Target, a DUF5130 family protein from Nocardioides: MSTAQRATVEDAIRKAELASRAEFSVYVGPVGVDDTRAYATQLHNTLVAPARSIMIVVDPARRLLEIVTGGWVRQSLSDAETALAAETMRSSFAEGDLVGGLRAGIHQLAAHIR

Starting minibinder: DEEIILEFRVKGKSYIIRAKEKFKKDLFQLQRFIRKDASLEKLKELAKKIRKEGKKVTLIIDDDDNKITIDISN

In silico complex, binder last:
Amino acid sequence: MSTAQRATVEDAIRKAELASRAEFSVYVGPVGVDDTRAYATQLHNTLVAPARSIMIVVDPARRLLEIVTGGWVRQSLSDAETALAAETMRSSFAEGDLVGGLRAGIHQLAAHIR
Amino acid sequence: DEEIILEFRVKGKSYIIRAKEKFKKDLFQLQRFIRKDASLEKLKELAKKIRKEGKKVTLIIDDDDNKITIDISN
């Protein structure tokens, strides 16, 4: 990701945290294990406040996307709503727009969290 | 060379950690350290320890944007 692309993701995280009070973390890079859900869950568990945190893991080379949400987050963001945001992201990723997908998905997730 | 980028915020400050995949242990060590509310001085000490292992660690401190970028490479 370029400097401008990283800044776009940074700004999306900032806006989402202000709107939702949830913490967002974004990992972009290789996931070197078969069980990608377990990997993303472990990363989520290492966060400062996992209950209030959303971990987004993207491996573009493997076309993998995992979104892990904490218990406080799930009180207002359902698994169905998270799955819909993931589909929005995957659609943008398939068009080669990683950063646009991340921005849109982060915004969509945050809109459900009150 | 495959690269990992981890972006997150802690206490209103933005962090971007960029590392080659083979240095992902250092990337996560830095993230865990930052999440424990570590001072900039202690972050610089951890970067110095990683450098002693023969790795390049660059810290870019941007006070205007309240951002720290960390690069780990060969």

The site centres on an exposed strand of the target, whose V26 and V28 form backbone hydrogen bonds with the binder's first strand. On one side lies the target helix carrying R6, V9, E10, I13, R14 and E17. On the other, the binder's first helix reaches toward target L43 and V48.

Every structure and outcome here comes from prediction, and no binding has been measured. Each variant is built on the best design so far, the incumbent, and compared with it. Mutations always refer to the binder.

## Position 5

Binder I5 rests against target M1 and R6 and pairs its backbone with V28. Is I5M bad news for predicted binding? It is neither good nor bad, and the incumbent stays. Methionine keeps those contacts and adds packing on target V28, so one greasy side chain seems to serve as well as the other.

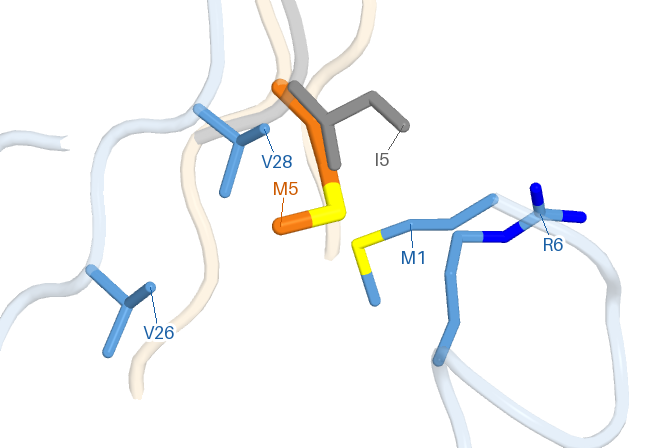
I5M near target M1, R6, V26 and V28, with the old side chain gray, the new one orange and target residues blue. Here and below, any dashes link polar atoms that lie close in one sampled model; some don't hold up in repeat predictions, and the text doesn't count them.

## Position 31

Say we engineer Q31F into the binder's helix, where glutamine only grazes target T46 and L47. Gain, loss or no real change in predicted binding? A large gain, and this becomes the incumbent. The ring packs against target L47, probably covering hydrophobic surface that the polar amide left unused.

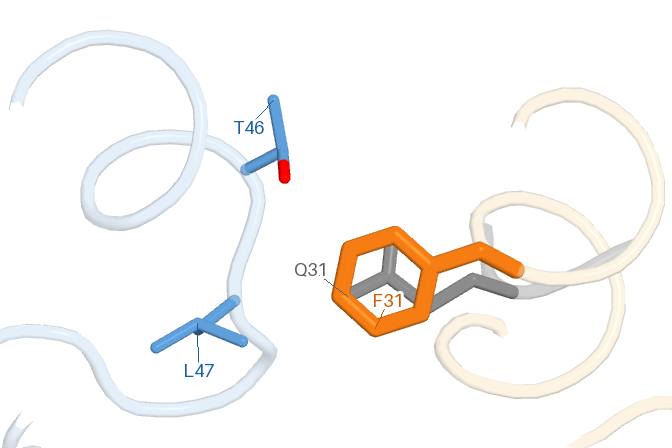
Q31F beside target T46 and L47.

## Positions 4 and 18

Binder I4 lies on target Y27 and P30, while R18 sits against the similarly charged target R6. Does I4K with R18W sacrifice predicted binding strength? Yes, a great deal, and both are dropped. The model finds no reliable placement for the binder. Charge on a hydrophobic patch or the bulk of tryptophan could be responsible.

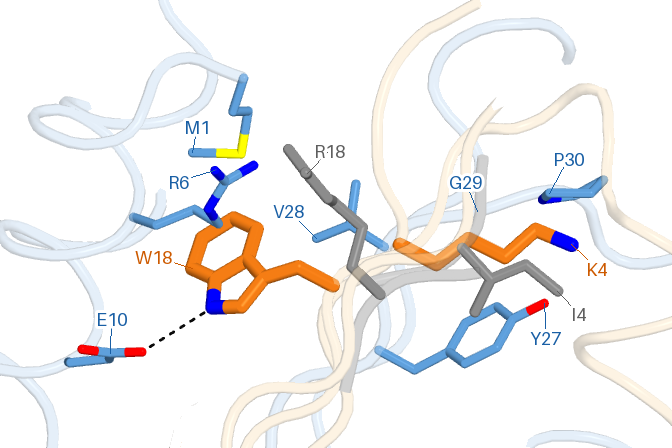
I4K and R18W with target M1, R6, E10 and Y27 through P30.

## Positions 6 and 9

Consider L6N with R9Y. Binder L6 touches target Y27, and R9 lies along target I13 and R14 while forming a salt bridge with E17. Does the pair raise, lower or preserve predicted binding? It lowers it sharply and is discarded. No convincing complex emerges, and either the lost leucine or the lost charge might be the cause.

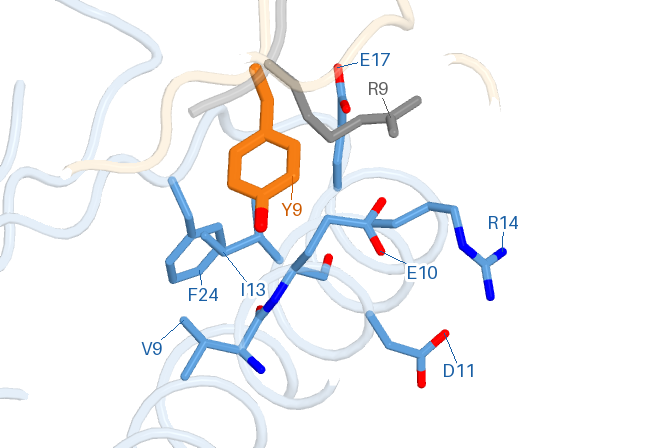
R9Y, with the variant overlaid on the earlier pose, near target I13, R14 and E17.

## Position 21

Binder E21, in a loop, leans on target P30. Is the E21D variant predicted to bind more tightly than the incumbent? No, less tightly, so glutamate stays. Aspartate has the same charge and still touches the proline, leaving the loss unexplained by the contacts.

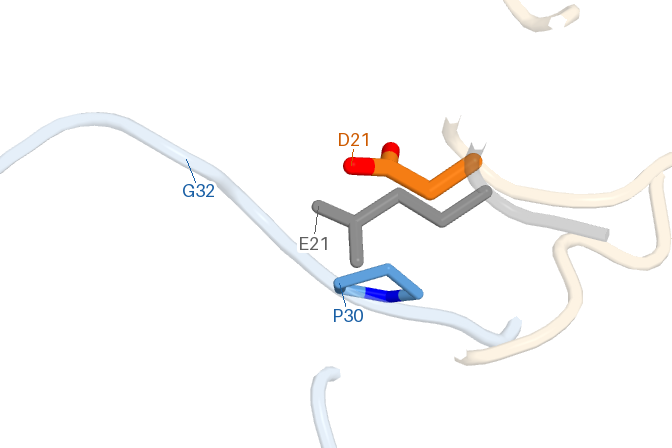
E21D beside target P30 and G32.

## Positions 24 and 35

Binder K24 just brushes target V31. Binder R35 lies across target T46, L47 and V48, hydrogen bonding to the T46 backbone. With K24R and R35Q together, which way does predicted binding move? Steeply upward, and both join the incumbent.

R24 hydrogen bonds to target Y27 and Y39 and to the backbone of P30 and V31. Q35 packs on target T46 and L47 and bonds to the V48 backbone, while binder F31 now also reaches target L43 and T46. The whole helix appears better seated, though this variant cannot divide the credit.

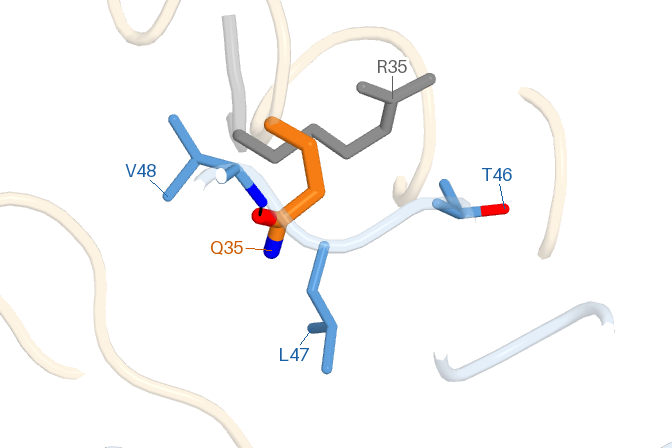
R35Q beside target T46, L47 and V48.

## Positions 7 and 21

Binder E7 pairs its backbone with target V26, and E21 rests on target P30. Is E7T with E21F bad news for predicted binding? Yes, very bad, and neither is kept. The binder has no dependable pose, so the contacts cannot show which mutation does the damage.

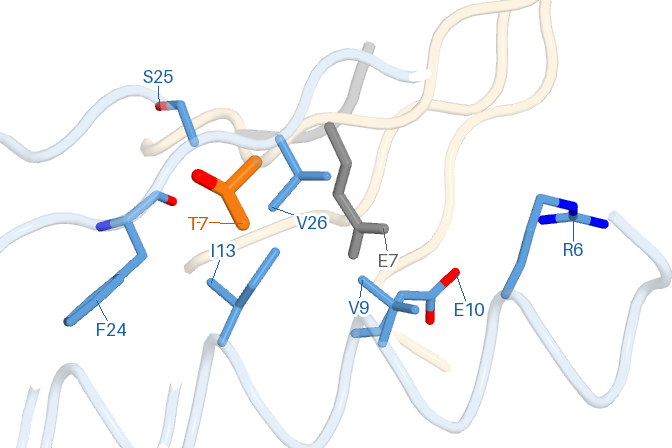
E7T, with the variant overlaid on the earlier pose, near target R6, V9, E10, I13 and V26.

## Position 9

Say we make R9Y alone, replacing the arginine that touches target I13 and R14 and pairs with E17. Does predicted binding gain, lose or hold? It loses heavily, and the incumbent stands. Tyrosine packs on target R14 and E17 but gives up I13 and the salt bridge, suggesting that the acid needs a suitable polar partner. This mutation could by itself account for the earlier loss alongside L6N.

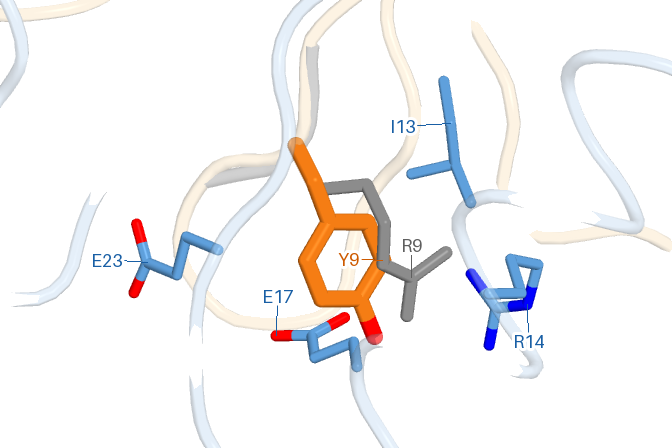
R9Y near target I13, R14, E17 and E23.

## Position 58

Binder T58, on the third strand, makes no lasting contact with the target. Does T58E sacrifice predicted strength? No, strength is preserved, and the incumbent is unchanged. Glutamate also stays clear of the target, which likely explains the indifference.

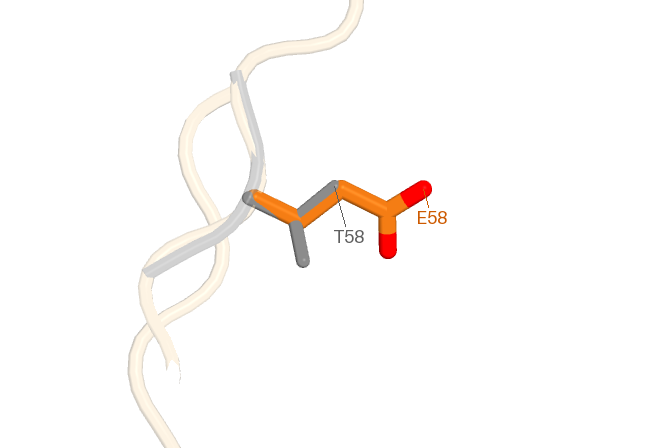
T58E, with no target residue near enough to draw.

## Position 4

Consider I4V, which trims the side chain lying on target Y27 and P30. Does it raise, lower or preserve predicted binding? It preserves it, and isoleucine stays. Valine lets go of P30 but still covers Y27, so a smaller hydrophobic group seems sufficient.

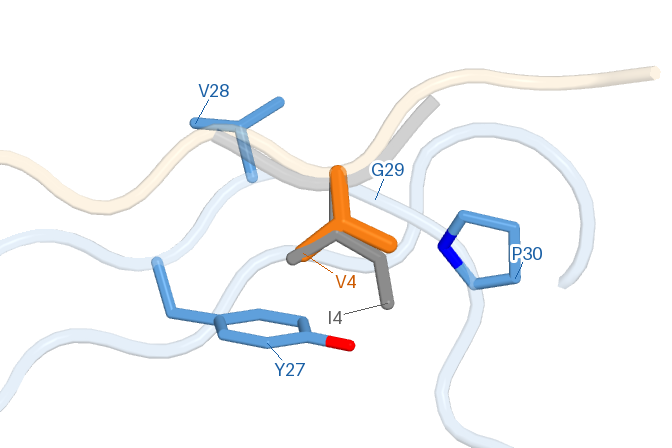
I4V beside target Y27 through P30.

## Position 31

Binder F31 packs against target L43, T46 and L47. Is the F31E variant expected to bind more tightly than the incumbent? No, less tightly, and it is set aside. Glutamate only skims T46 and L47, and binder F28 and Q35 lose contacts too. A carboxylate is probably a poor cover for this leucine-rich patch.

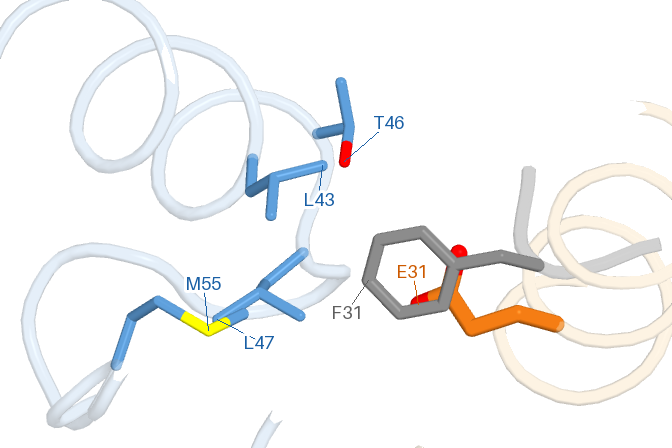
F31E near target L43, T46, L47 and M55.

## Positions 9 and 18

Binder R9 meets target I13, R14 and E17, and binder R18 presses against target R6. In which direction do R9H and R18K together move predicted binding? In neither, so the incumbent remains. Histidine hydrogen bonds to target E17, and lysine still puts positive charge near target R6. A hydrogen bond may be able to replace the salt bridge, although the mutations could be offsetting each other.

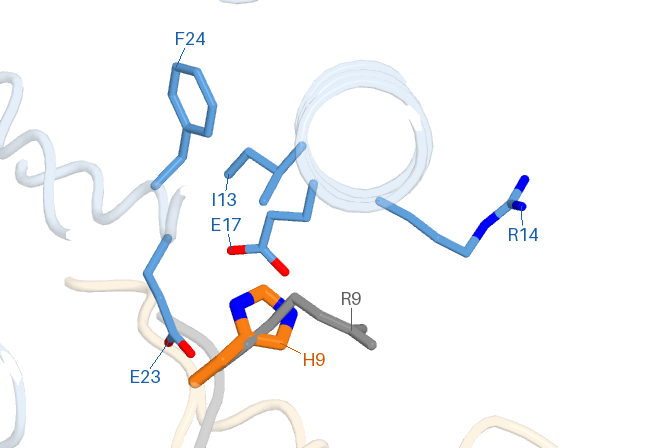
R9H near target I13, R14, E17, E23 and F24.

## Position 9

Binder R9 still holds target E17 and lies along I13 and R14. Is R9F bad news for predicted binding? Yes, and arginine is retained. The binder shifts: F9 nestles among target M1, R6, V9, E10, I13 and V26, taking the V26 backbone pairing that belonged to position 7. The ring seems drawn to this largely hydrophobic hollow, at the cost of the salt bridge and contacts made by binder I4 and I5.

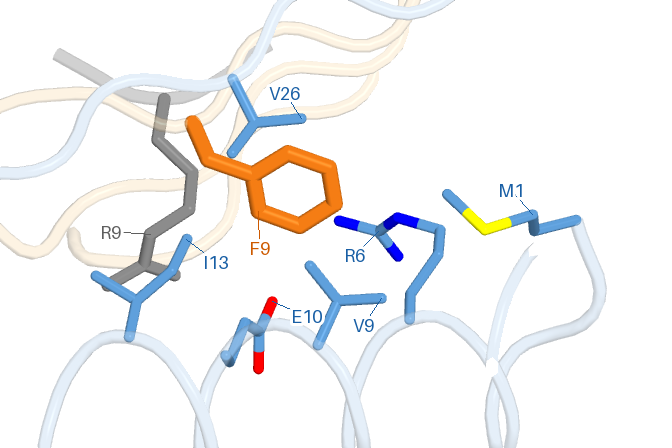
R9F, with the old binder overlaid on the new pose, among target M1, R6, V9, E10, I13 and V26.

## Position 31

Say we introduce F31L where the ring covers target L43, T46 and L47. Is the prediction a gain, a loss or no real change? A loss, so phenylalanine stays. Leucine reaches only T46. Hydrophobicity alone is apparently not enough, and the patch seems to need the ring's breadth.

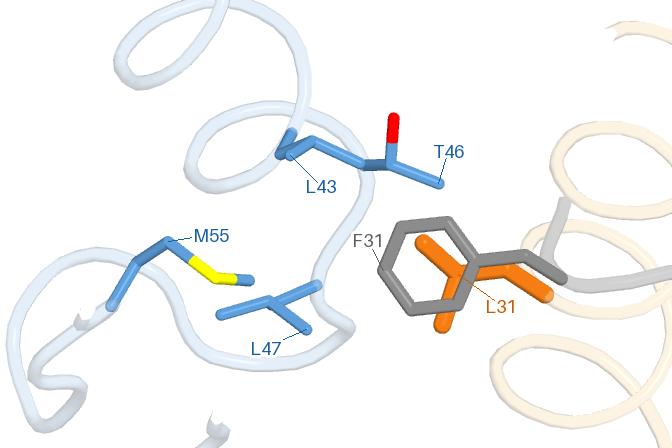
F31L near target L43, T46, L47 and M55.

## Position 7

Binder E7 has just its backbone pairing with target V26 as a steady contact. Does E7F sacrifice predicted strength? No, strength improves, and this is the new incumbent. F7 keeps the pairing and packs on target M1, R6, V9, I13 and V26. It fills the hollow that F9 found, and probably pays off because the strand need not move to get it there.

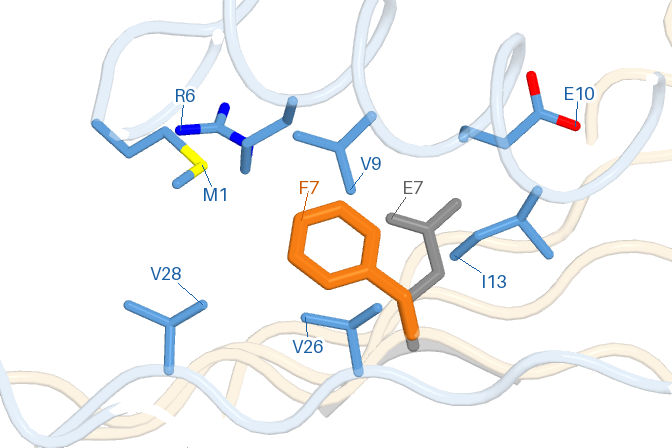
E7F among target M1, R6, V9, E10, I13, V26 and V28.

## Position 6

Consider L6D, at the leucine resting on target Y27. Does it raise, lower or preserve predicted binding? It lowers it greatly and is rejected. The pose changes, with D6 forming a salt bridge to target R6 and taking over the V28 backbone pairing from binder I5. Binder E2 and I4 lose their usual contacts. The new charge pair apparently cannot repay the lost packing and displaced strand.

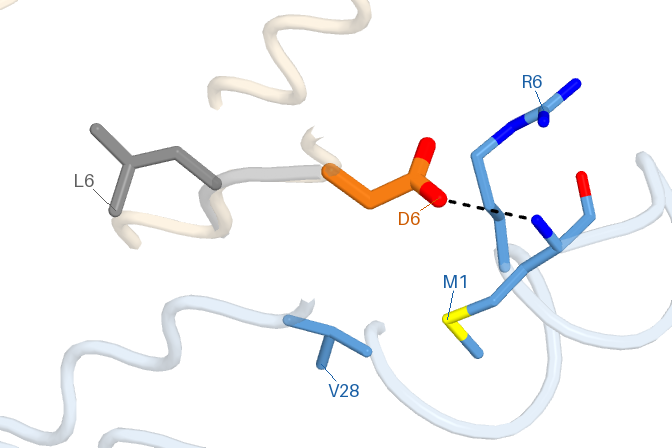
L6D, with the old binder overlaid on the new pose, near target M1, R6 and V28.

## Positions 4 and 24

Binder I4 touches target Y27 and P30, while R24 hydrogen bonds to target Y27, Y39 and the P30 backbone. Is the variant with I4V and R24K predicted to bind more tightly than the incumbent? No, about as tightly, and neither is adopted. Valine keeps only Y27, and lysine only the P30 bond. The bonds to the tyrosines thus look dispensable, hinting that R35Q mattered more in the earlier gain.

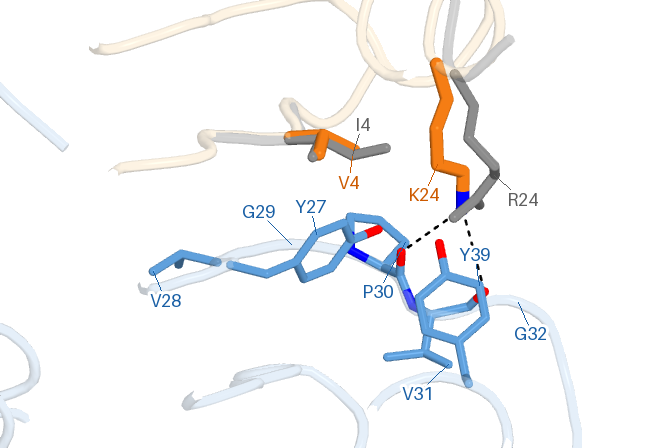
R24K and I4V near target Y27 through G32 and Y39.

## Position 3

Binder E3 makes only glancing contact with target V28, G29 and P30. Which way does E3K send predicted binding? It stays level, and so does the incumbent. Lysine is just as loosely engaged, so charge here seems to matter little.

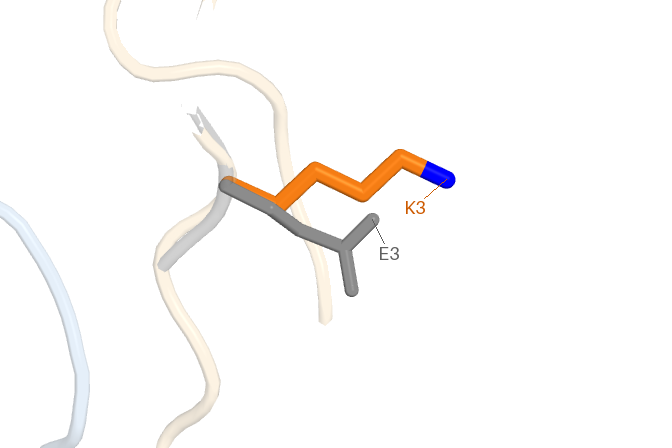
E3K, with no target residue near enough to draw.

## Position 8

Binder F8 lightly brushes target F24 and S25. Is F8Y bad news for predicted binding? Yes, and phenylalanine is kept. Tyrosine packs on target S25, but binder F31, R32 and Q35 all lose their packing on target T46. The added hydroxyl may disturb how the helix sits.

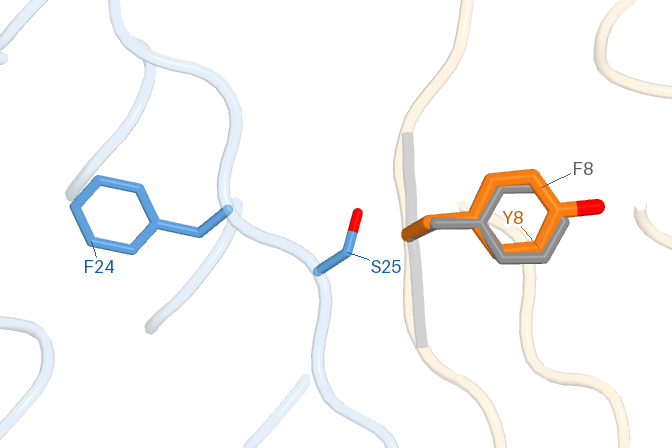
F8Y beside target F24 and S25.

## What the target wants

The best design carries E7F, K24R, Q31F and R35Q, and is predicted to bind far better than the start, with a confidently modelled interface.

Its sequence: DEEIILFFRVKGKSYIIRAKEKFRKDLFQLFRFIQKDASLEKLKELAKKIRKEGKKVTLIIDDDDNKITIDISN

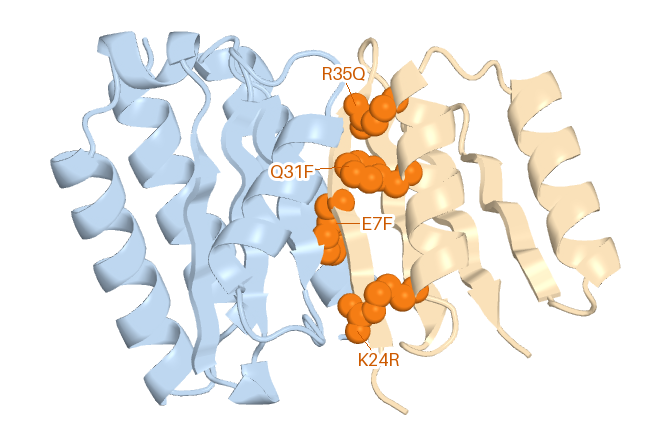
The whole complex, with the target pale blue, the binder pale orange and side chains that differ from the start as orange spheres.

The predictions favor a binder strand held in register, with positions 5 and 7 pairing with target V28 and V26. They favor phenylalanine at 7, in the hollow by target V9 and I13, and at 31, across target L43, T46 and L47. Hydrophobic side chains suit positions 4, 5 and 6, with some freedom at 4 and 5.

Around this core, the predictions favor a partner for target E17 at position 9, either arginine or possibly histidine. Glutamine at 35 does well against the target's T46 to V48 stretch, alongside arginine or lysine at 24. Positions 3 and 58 tolerate the changes of charge tried.

The predictions argue against tyrosine or phenylalanine at 9, aspartate at 6 or 21, tyrosine at 8, and a smaller or polar residue at 31. They also warn against new contacts that come at the price of pulling the strand out of register.